Engineer: A cysteine sits among the loops of this site on CheD, a probable chemoreceptor glutamine deamidase from Dehalobacter.

The target sequence is: MSKMIVVGMADYKVGRAPDKLMTAGLGSCIGICVYDPSTQIGGMAHIMLPSSLESLQGNPAKYADTCLAMMLEEMLKLGVMRSRLKAKMAGGSQMFSFGNKAPLLKIGERNAQAVEQELKKVGVPLLVYDVGGSFGRTITFDIQSGDLHVRTINHGEKVI

The starting minibinder is: MSRDERIARVILEEKRRILRESGERDSEVIKAAVRRALREHGLYDPDDRELEILIEYVAQLAQ

This is the structural model for those sequences.
Amino acid sequence: MSKMIVVGMADYKVGRAPDKLMTAGLGSCIGICVYDPSTQIGGMAHIMLPSSLESLQGNPAKYADTCLAMMLEEMLKLGVMRSRLKAKMAGGSQMFSFGNKAPLLKIGERNAQAVEQELKKVGVPLLVYDVGGSFGRTITFDIQSGDLHVRTINHGEKVI
Amino acid sequence: MSRDERIARVILEEKRRILRESGERDSEVIKAAVRRALREHGLYDPDDRELEILIEYVAQLAQ
């Protein structure tokens, strides 16, 4: 019997087909999905901020750089094939507009950029993404199919 | 001063005030005080999750 593995904010989980990974409440945060189709092992991270700035302050799962590194290390120990890893992501919205042309506080955009950069550094291709906008997202990743379901209140549901 | 800069300044000043006056580092206490200060200035009223993210981000930028 498959189960739904729930990933909270500033956390990550790893699972195997036929299980699914889910996280809700993606405003400025990013949900990162990484999976290996050959082993059917997948992970999901819910990161809050773009970079640890090489600091060890707080929970390392908060940051794109350190959370991705930890999740990948766990997946490698479980036997994923690094060369077959693929990624998808969603989130990174601006939940409240301040009307600024170049806002200091574009946290969602900075998160999405940081995740893309970190995936590039480790050689994991980002296949698709659903980022930006001004609305919340709930995502469910199906490890078996590699499908990422993205739900929003006002924009329906889509699969990427 | 832009609205974003005003928000960042209120956040940093409030965190410094709490640390100075009480030494308190509890994130819920800091979040409540920052929310109150932002409301008093008419600047911003985010939900708890976005406020937590904003406070930490602003603190990083000040480093």

Analyst: Every complex here is modeled, so structures and outcomes alike are computed, not measured. The binder's third helix supplies most of the starting contacts, near that cysteine, the target's Cys29. Each design is compared with the best design so far.

Engineer: What happens to binding if we go with Y57W and Q60N in the binder?

Analyst: It is predicted to get far weaker. In helix 3, Tyr57 lies against the target's Leu49, Pro50, Leu105 and Ile107 and hydrogen-bonds to Arg110, while Gln60 bonds to the target's Ser51 backbone. A bulkier ring and shorter amide may fit poorly, but no reliable complex emerges to show how.

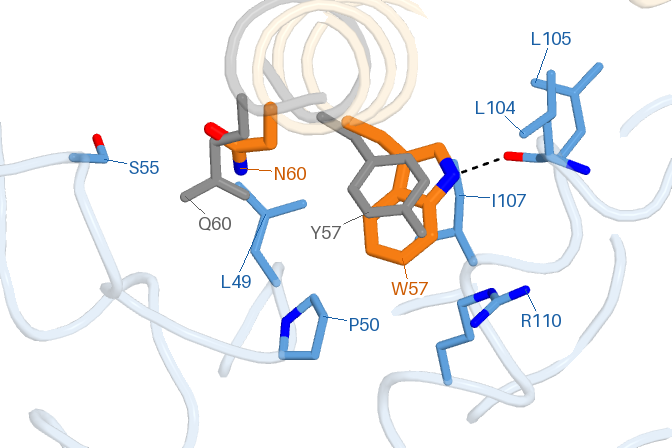
Y57W and Q60N near the target's Leu49, Pro50 and Arg110, with old side chains gray, new ones orange and target residues blue. These views use one predicted model apiece and draw its polar contacts as dashes; the description keeps to bonds found in a majority of the models.

Engineer: Is binding worse or better with S27H?

Analyst: Neither; the prediction is about the same. At this helix 2 position, neither serine nor histidine keeps hold of the target.

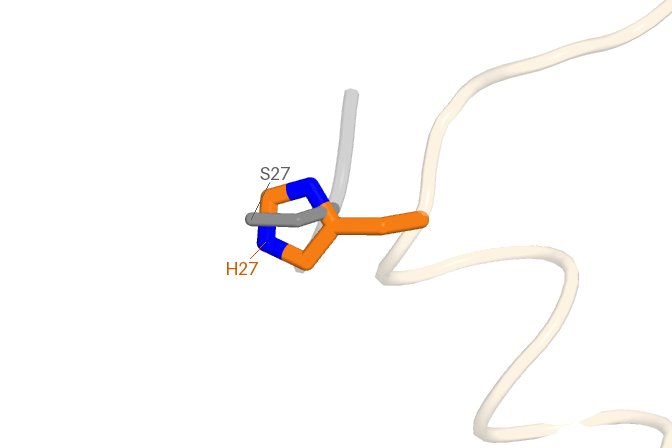
S27H, with no target residue near enough to show.

Engineer: Judge the D45N variant: does binding drop?

Analyst: No, it holds steady in the prediction. This loop residue makes no lasting contact, charged or neutral, although the binder's Glu50 now touches the target's Phe96.

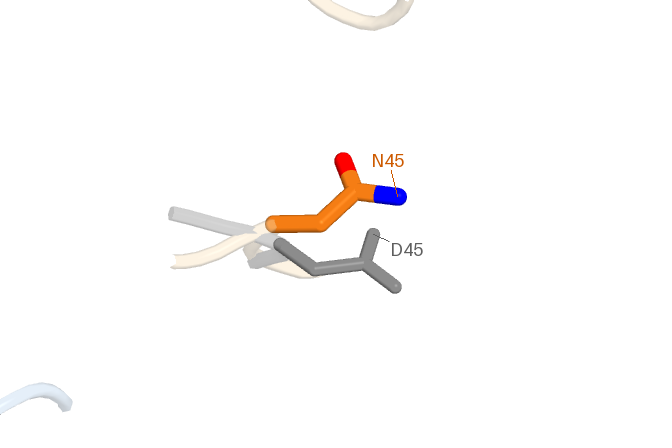
D45N, with no target residue close by.

Engineer: Before I order S27H, L54F and Q60Y together, do they hurt binding?

Analyst: No, they are predicted to help, and all three carry forward. The pose shifts, and His27 meets the target's Gln57. In helix 3, Phe54 keeps leucine's contact with the target's Leu105 and adds Phe96, Phe98 and Ile107. Tyr60 keeps the bond to the target's Ser51 and lies against Leu49, Pro50 and Tyr63. The rings plausibly bury more nonpolar surface, though no single substitution can claim the gain.

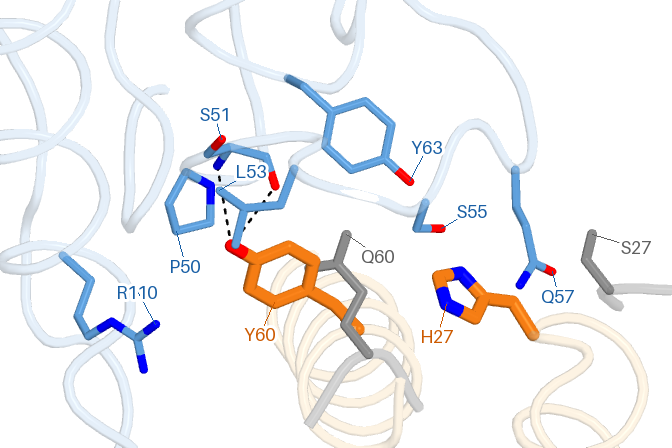
Q60Y and S27H with the target's Pro50, Ser51, Gln57 and Tyr63.

Engineer: How does D4Q with Y57M and Y60W compare in affinity?

Analyst: Its predicted affinity falls far short. Gln4, in helix 1, keeps aspartate's bond to the target's Ser97 backbone, and Trp60 keeps the one to Ser51. Met57 loses tyrosine's bonds to the target's Arg110 and Leu104 backbone, which may explain part of the loss.

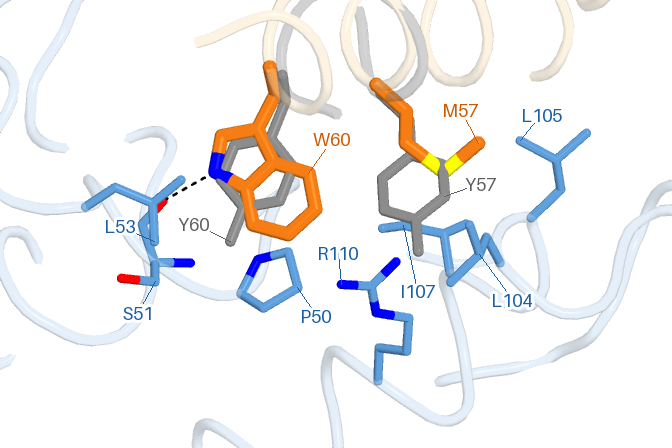
Y60W and Y57M with the target's Pro50, Ser51, Leu104 and Arg110.

Engineer: What happens with I11G?

Analyst: Predicted binding gets much weaker, with no dependable pose. Ile11, in helix 1, has no stable target contact to lose, so the interface doesn't explain this.

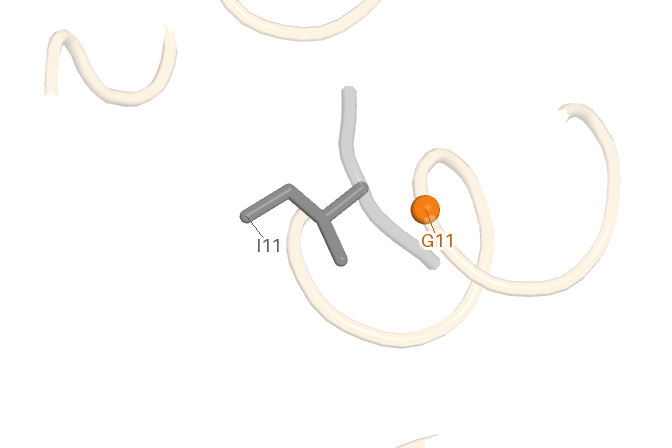
I11G, with no target residue in range.

Engineer: Is binding worse or better with D26E and E50K?

Analyst: Worse, in the prediction. Loop position 26 only grazes the target's Gln57 either way. Glu50, in helix 3, bonds to the side chain and backbone of the target's Ser28. Lys50 still touches the target's Met95 and Phe96 but loses both bonds, probably because its amine cannot accept them.

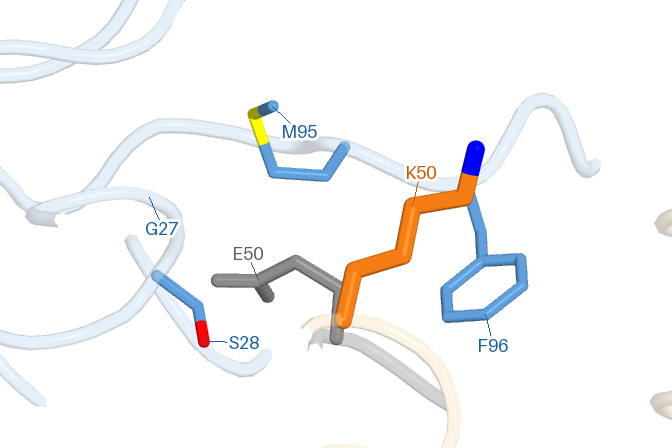
E50K with the target's Gly27, Ser28, Met95 and Phe96.

Engineer: Judge E5H: does binding drop?

Analyst: Yes, predicted binding drops sharply. Glu5, in helix 1, rests on the target's Phe98, and histidine loses that contact. The binder's Arg25 and His27 also release the target's Gln57, suggesting a wider disturbance.

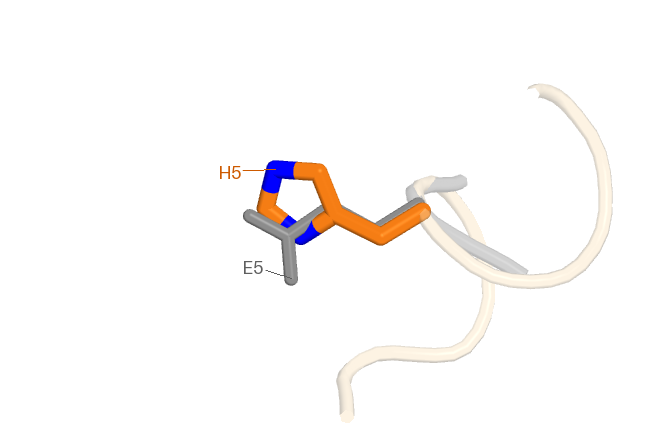
E5H, with the old binder overlaid on the new pose and no target residue nearby.

Engineer: Would D4N, D26Y and E56D hurt binding?

Analyst: Yes, it is predicted to suffer badly. Beforehand, Asp4 bonds to the target's Ser97, Asp26 skims Gln57, and Glu56, in helix 3, touches Met48 and forms a salt bridge with Lys62. The variant's placement is too uncertain to say which change matters.

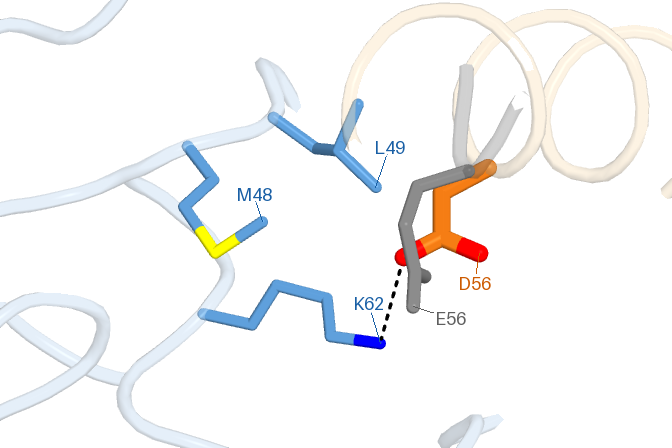
E56D with the target's Met48, Leu49 and Lys62.

Engineer: How does S2L with Y57Q and Y60A compare?

Analyst: It falls far short in predicted affinity and has no trustworthy pose. Ser2, near the binder's start, only brushes the target's Ser97. Removing both tyrosine rings from the target's Leu49 and Pro50 seems the likelier cause.

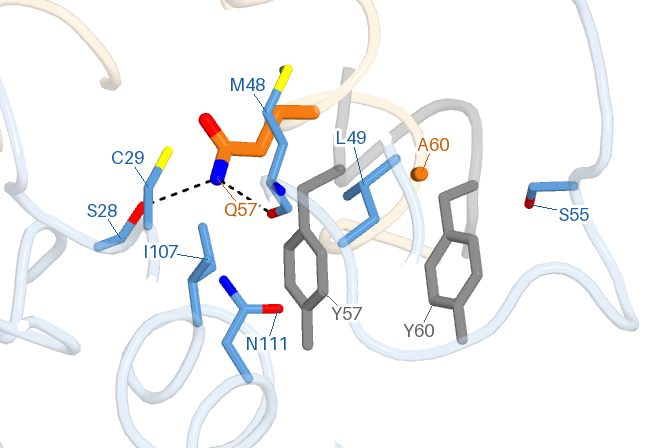
Y57Q and Y60A with the target's Met48, Leu49 and Ile107.

Engineer: What happens if we go with I53M?

Analyst: Binding is predicted to weaken greatly. Ile53, in helix 3, nestles against the target's Met9, Cys29 and Met48. Methionine yields no convincing complex, so perhaps this spot needs a compact, branched shape as well as hydrophobicity.

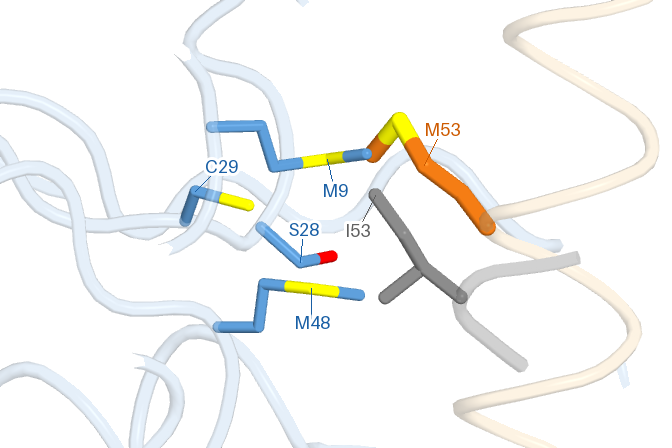
I53M with the target's Met9, Cys29 and Met48.

Engineer: Is binding worse or better with D4N, F54Y and E56D?

Analyst: Far worse, as modeled. Asn4 bonds to the target's Met95 backbone instead of Ser97. Tyr54 gains bonds to the target's Gln94 and Leu105 but leaves Phe98. Asp56 keeps the bridge to the target's Lys62 but loses Met48. The new bonds apparently don't make up for the lost packing.

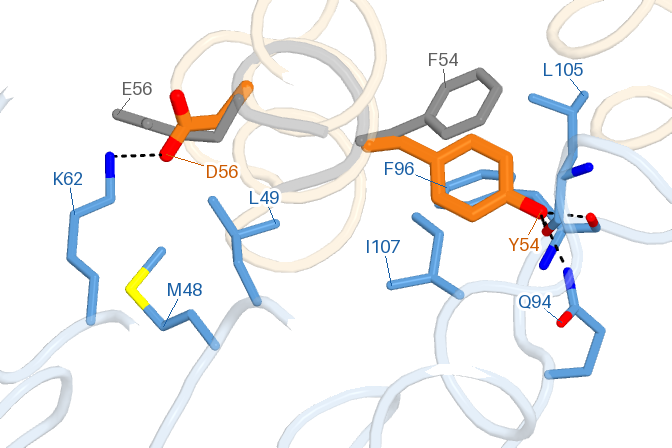
F54Y and E56D with the target's Met48, Lys62, Gln94 and Leu105.

Engineer: Judge Y57M alone: does binding drop?

Analyst: Yes, predicted binding drops. Methionine still touches the target's Leu49, Pro50, Ile107 and Arg110, but loses Leu105 and the bonds to Leu104 and Arg110. Tyrosine's ring and hydroxyl seem to suit this partly greasy, partly polar patch.

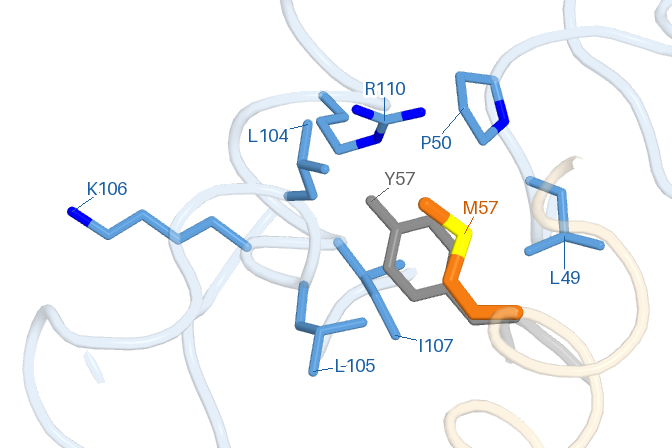
Y57M with the target's Leu49, Leu104, Leu105 and Arg110.

Engineer: Before I order H27F, does it hurt binding?

Analyst: Yes, severely in the prediction, leaving no credible pose. His27 lies against the target's Gln57 and bonds to it through its own backbone. Phenylalanine could keep such a bond, so its nonpolar ring may be what suits these polar surroundings poorly.

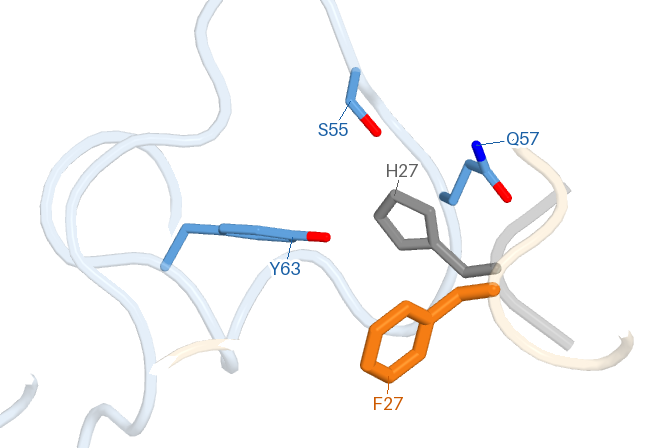
H27F overlaid on the earlier pose, with the target's Ser55, Gln57 and Tyr63.

Engineer: How does P46E compare with the best design so far?

Analyst: It outperforms it in predicted affinity and carries forward. Neither residue at this loop position holds a target contact. The binder's Glu56 gains packing against the target's Lys62, so the effect may be indirect, perhaps through a more flexible loop.

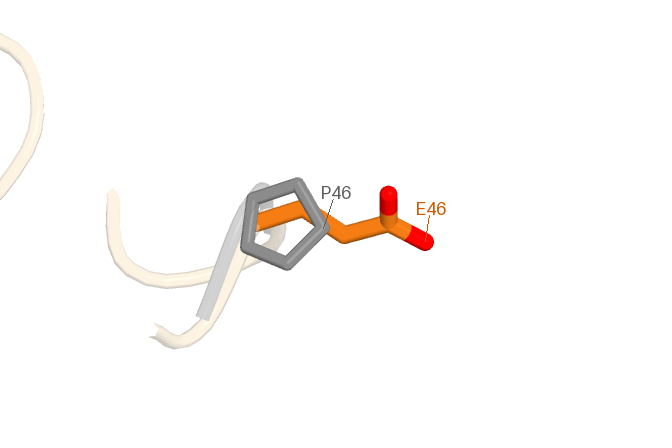
P46E, with no target residue close enough to draw.

Engineer: What happens with I11G and A62V?

Analyst: Predicted binding improves, and both are kept. Near the binder's end, Val62 reaches the target's Glu54, which alanine does not. The binder's Arg49 gains a bond to the target's Ala24 backbone, while Phe54 loses the target's Phe96 and Ile107. Gly11 still makes no lasting contact. The interface doesn't explain why it is tolerated here, with Glu46 and Val62, but not earlier.

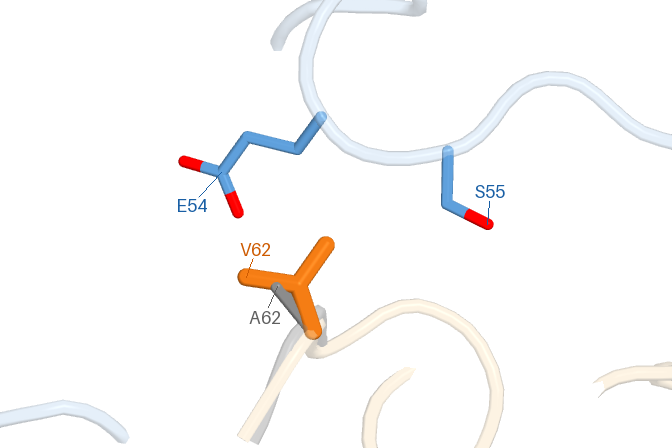
A62V with the target's Glu54 and Ser55.

Engineer: Is binding worse or better with D4K, I53F and Q63I?

Analyst: Much worse, by prediction. Lys4 trades the bond to the target's Ser97 for one to Met95, and position 63 stays unengaged. Phe53 leaves the target's Met9 for Ser28 and Ile107, and the binder's Glu50 loses its bond to the Ser28 backbone. Crowding by the ring may contribute.

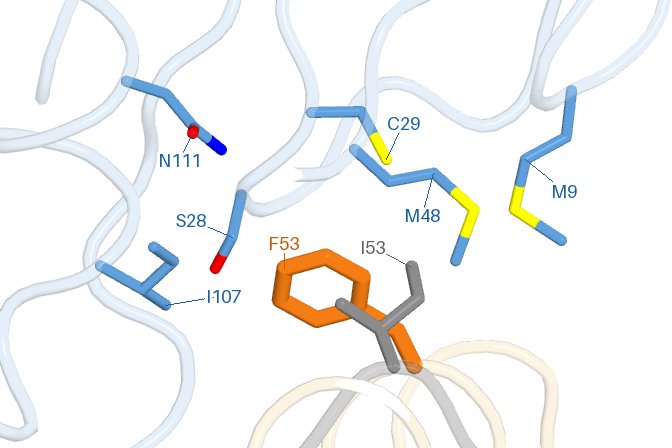
I53F with the target's Met9, Ser28, Cys29 and Met48.

Engineer: Which design comes out best?

Analyst: The one carrying I11G, S27H, P46E, L54F, Q60Y and A62V, predicted to bind far better than the start: MSRDERIARVGLEEKRRILRESGERDHEVIKAAVRRALREHGLYDEDDRELEIFIEYVAYLVQ

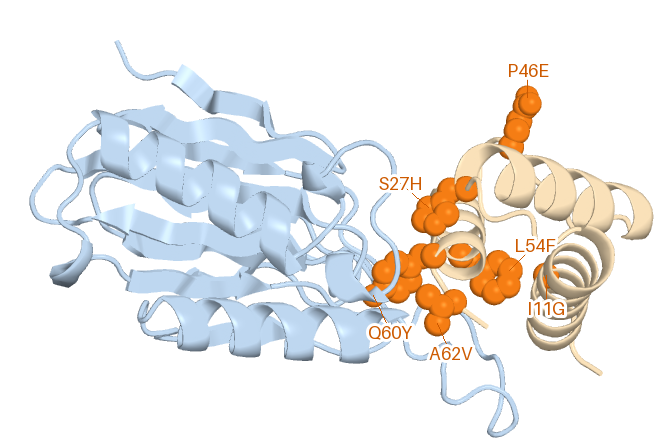
The final complex, target pale blue and binder pale orange, with substituted side chains as orange spheres.

Engineer: So what does this target want from a binder?

Analyst: The predictions favor a third helix combining nonpolar packing with well-placed hydrogen bonds. The firmest evidence is for branched Ile53 beside the target's Cys29 and Met48, and Tyr57 reaching its Leu104 and Arg110. Combined substitutions also support Glu50 at the target's Ser28, Phe54 at Phe98 and Leu105, Glu56 at Met48 and Lys62, and Tyr60 at Pro50 and Ser51.

Around that helix, they favor the binder's Asp4 and Glu5 by the target's Ser97 and Phe98, polar His27 by its Gln57, Glu46 in the binder's loop, and possibly Val62. They argue against methionine at binder positions 53 or 57, histidine at 5, phenylalanine at 27 and probably lysine at 50, and against assuming that Gly11 is tolerated in other designs.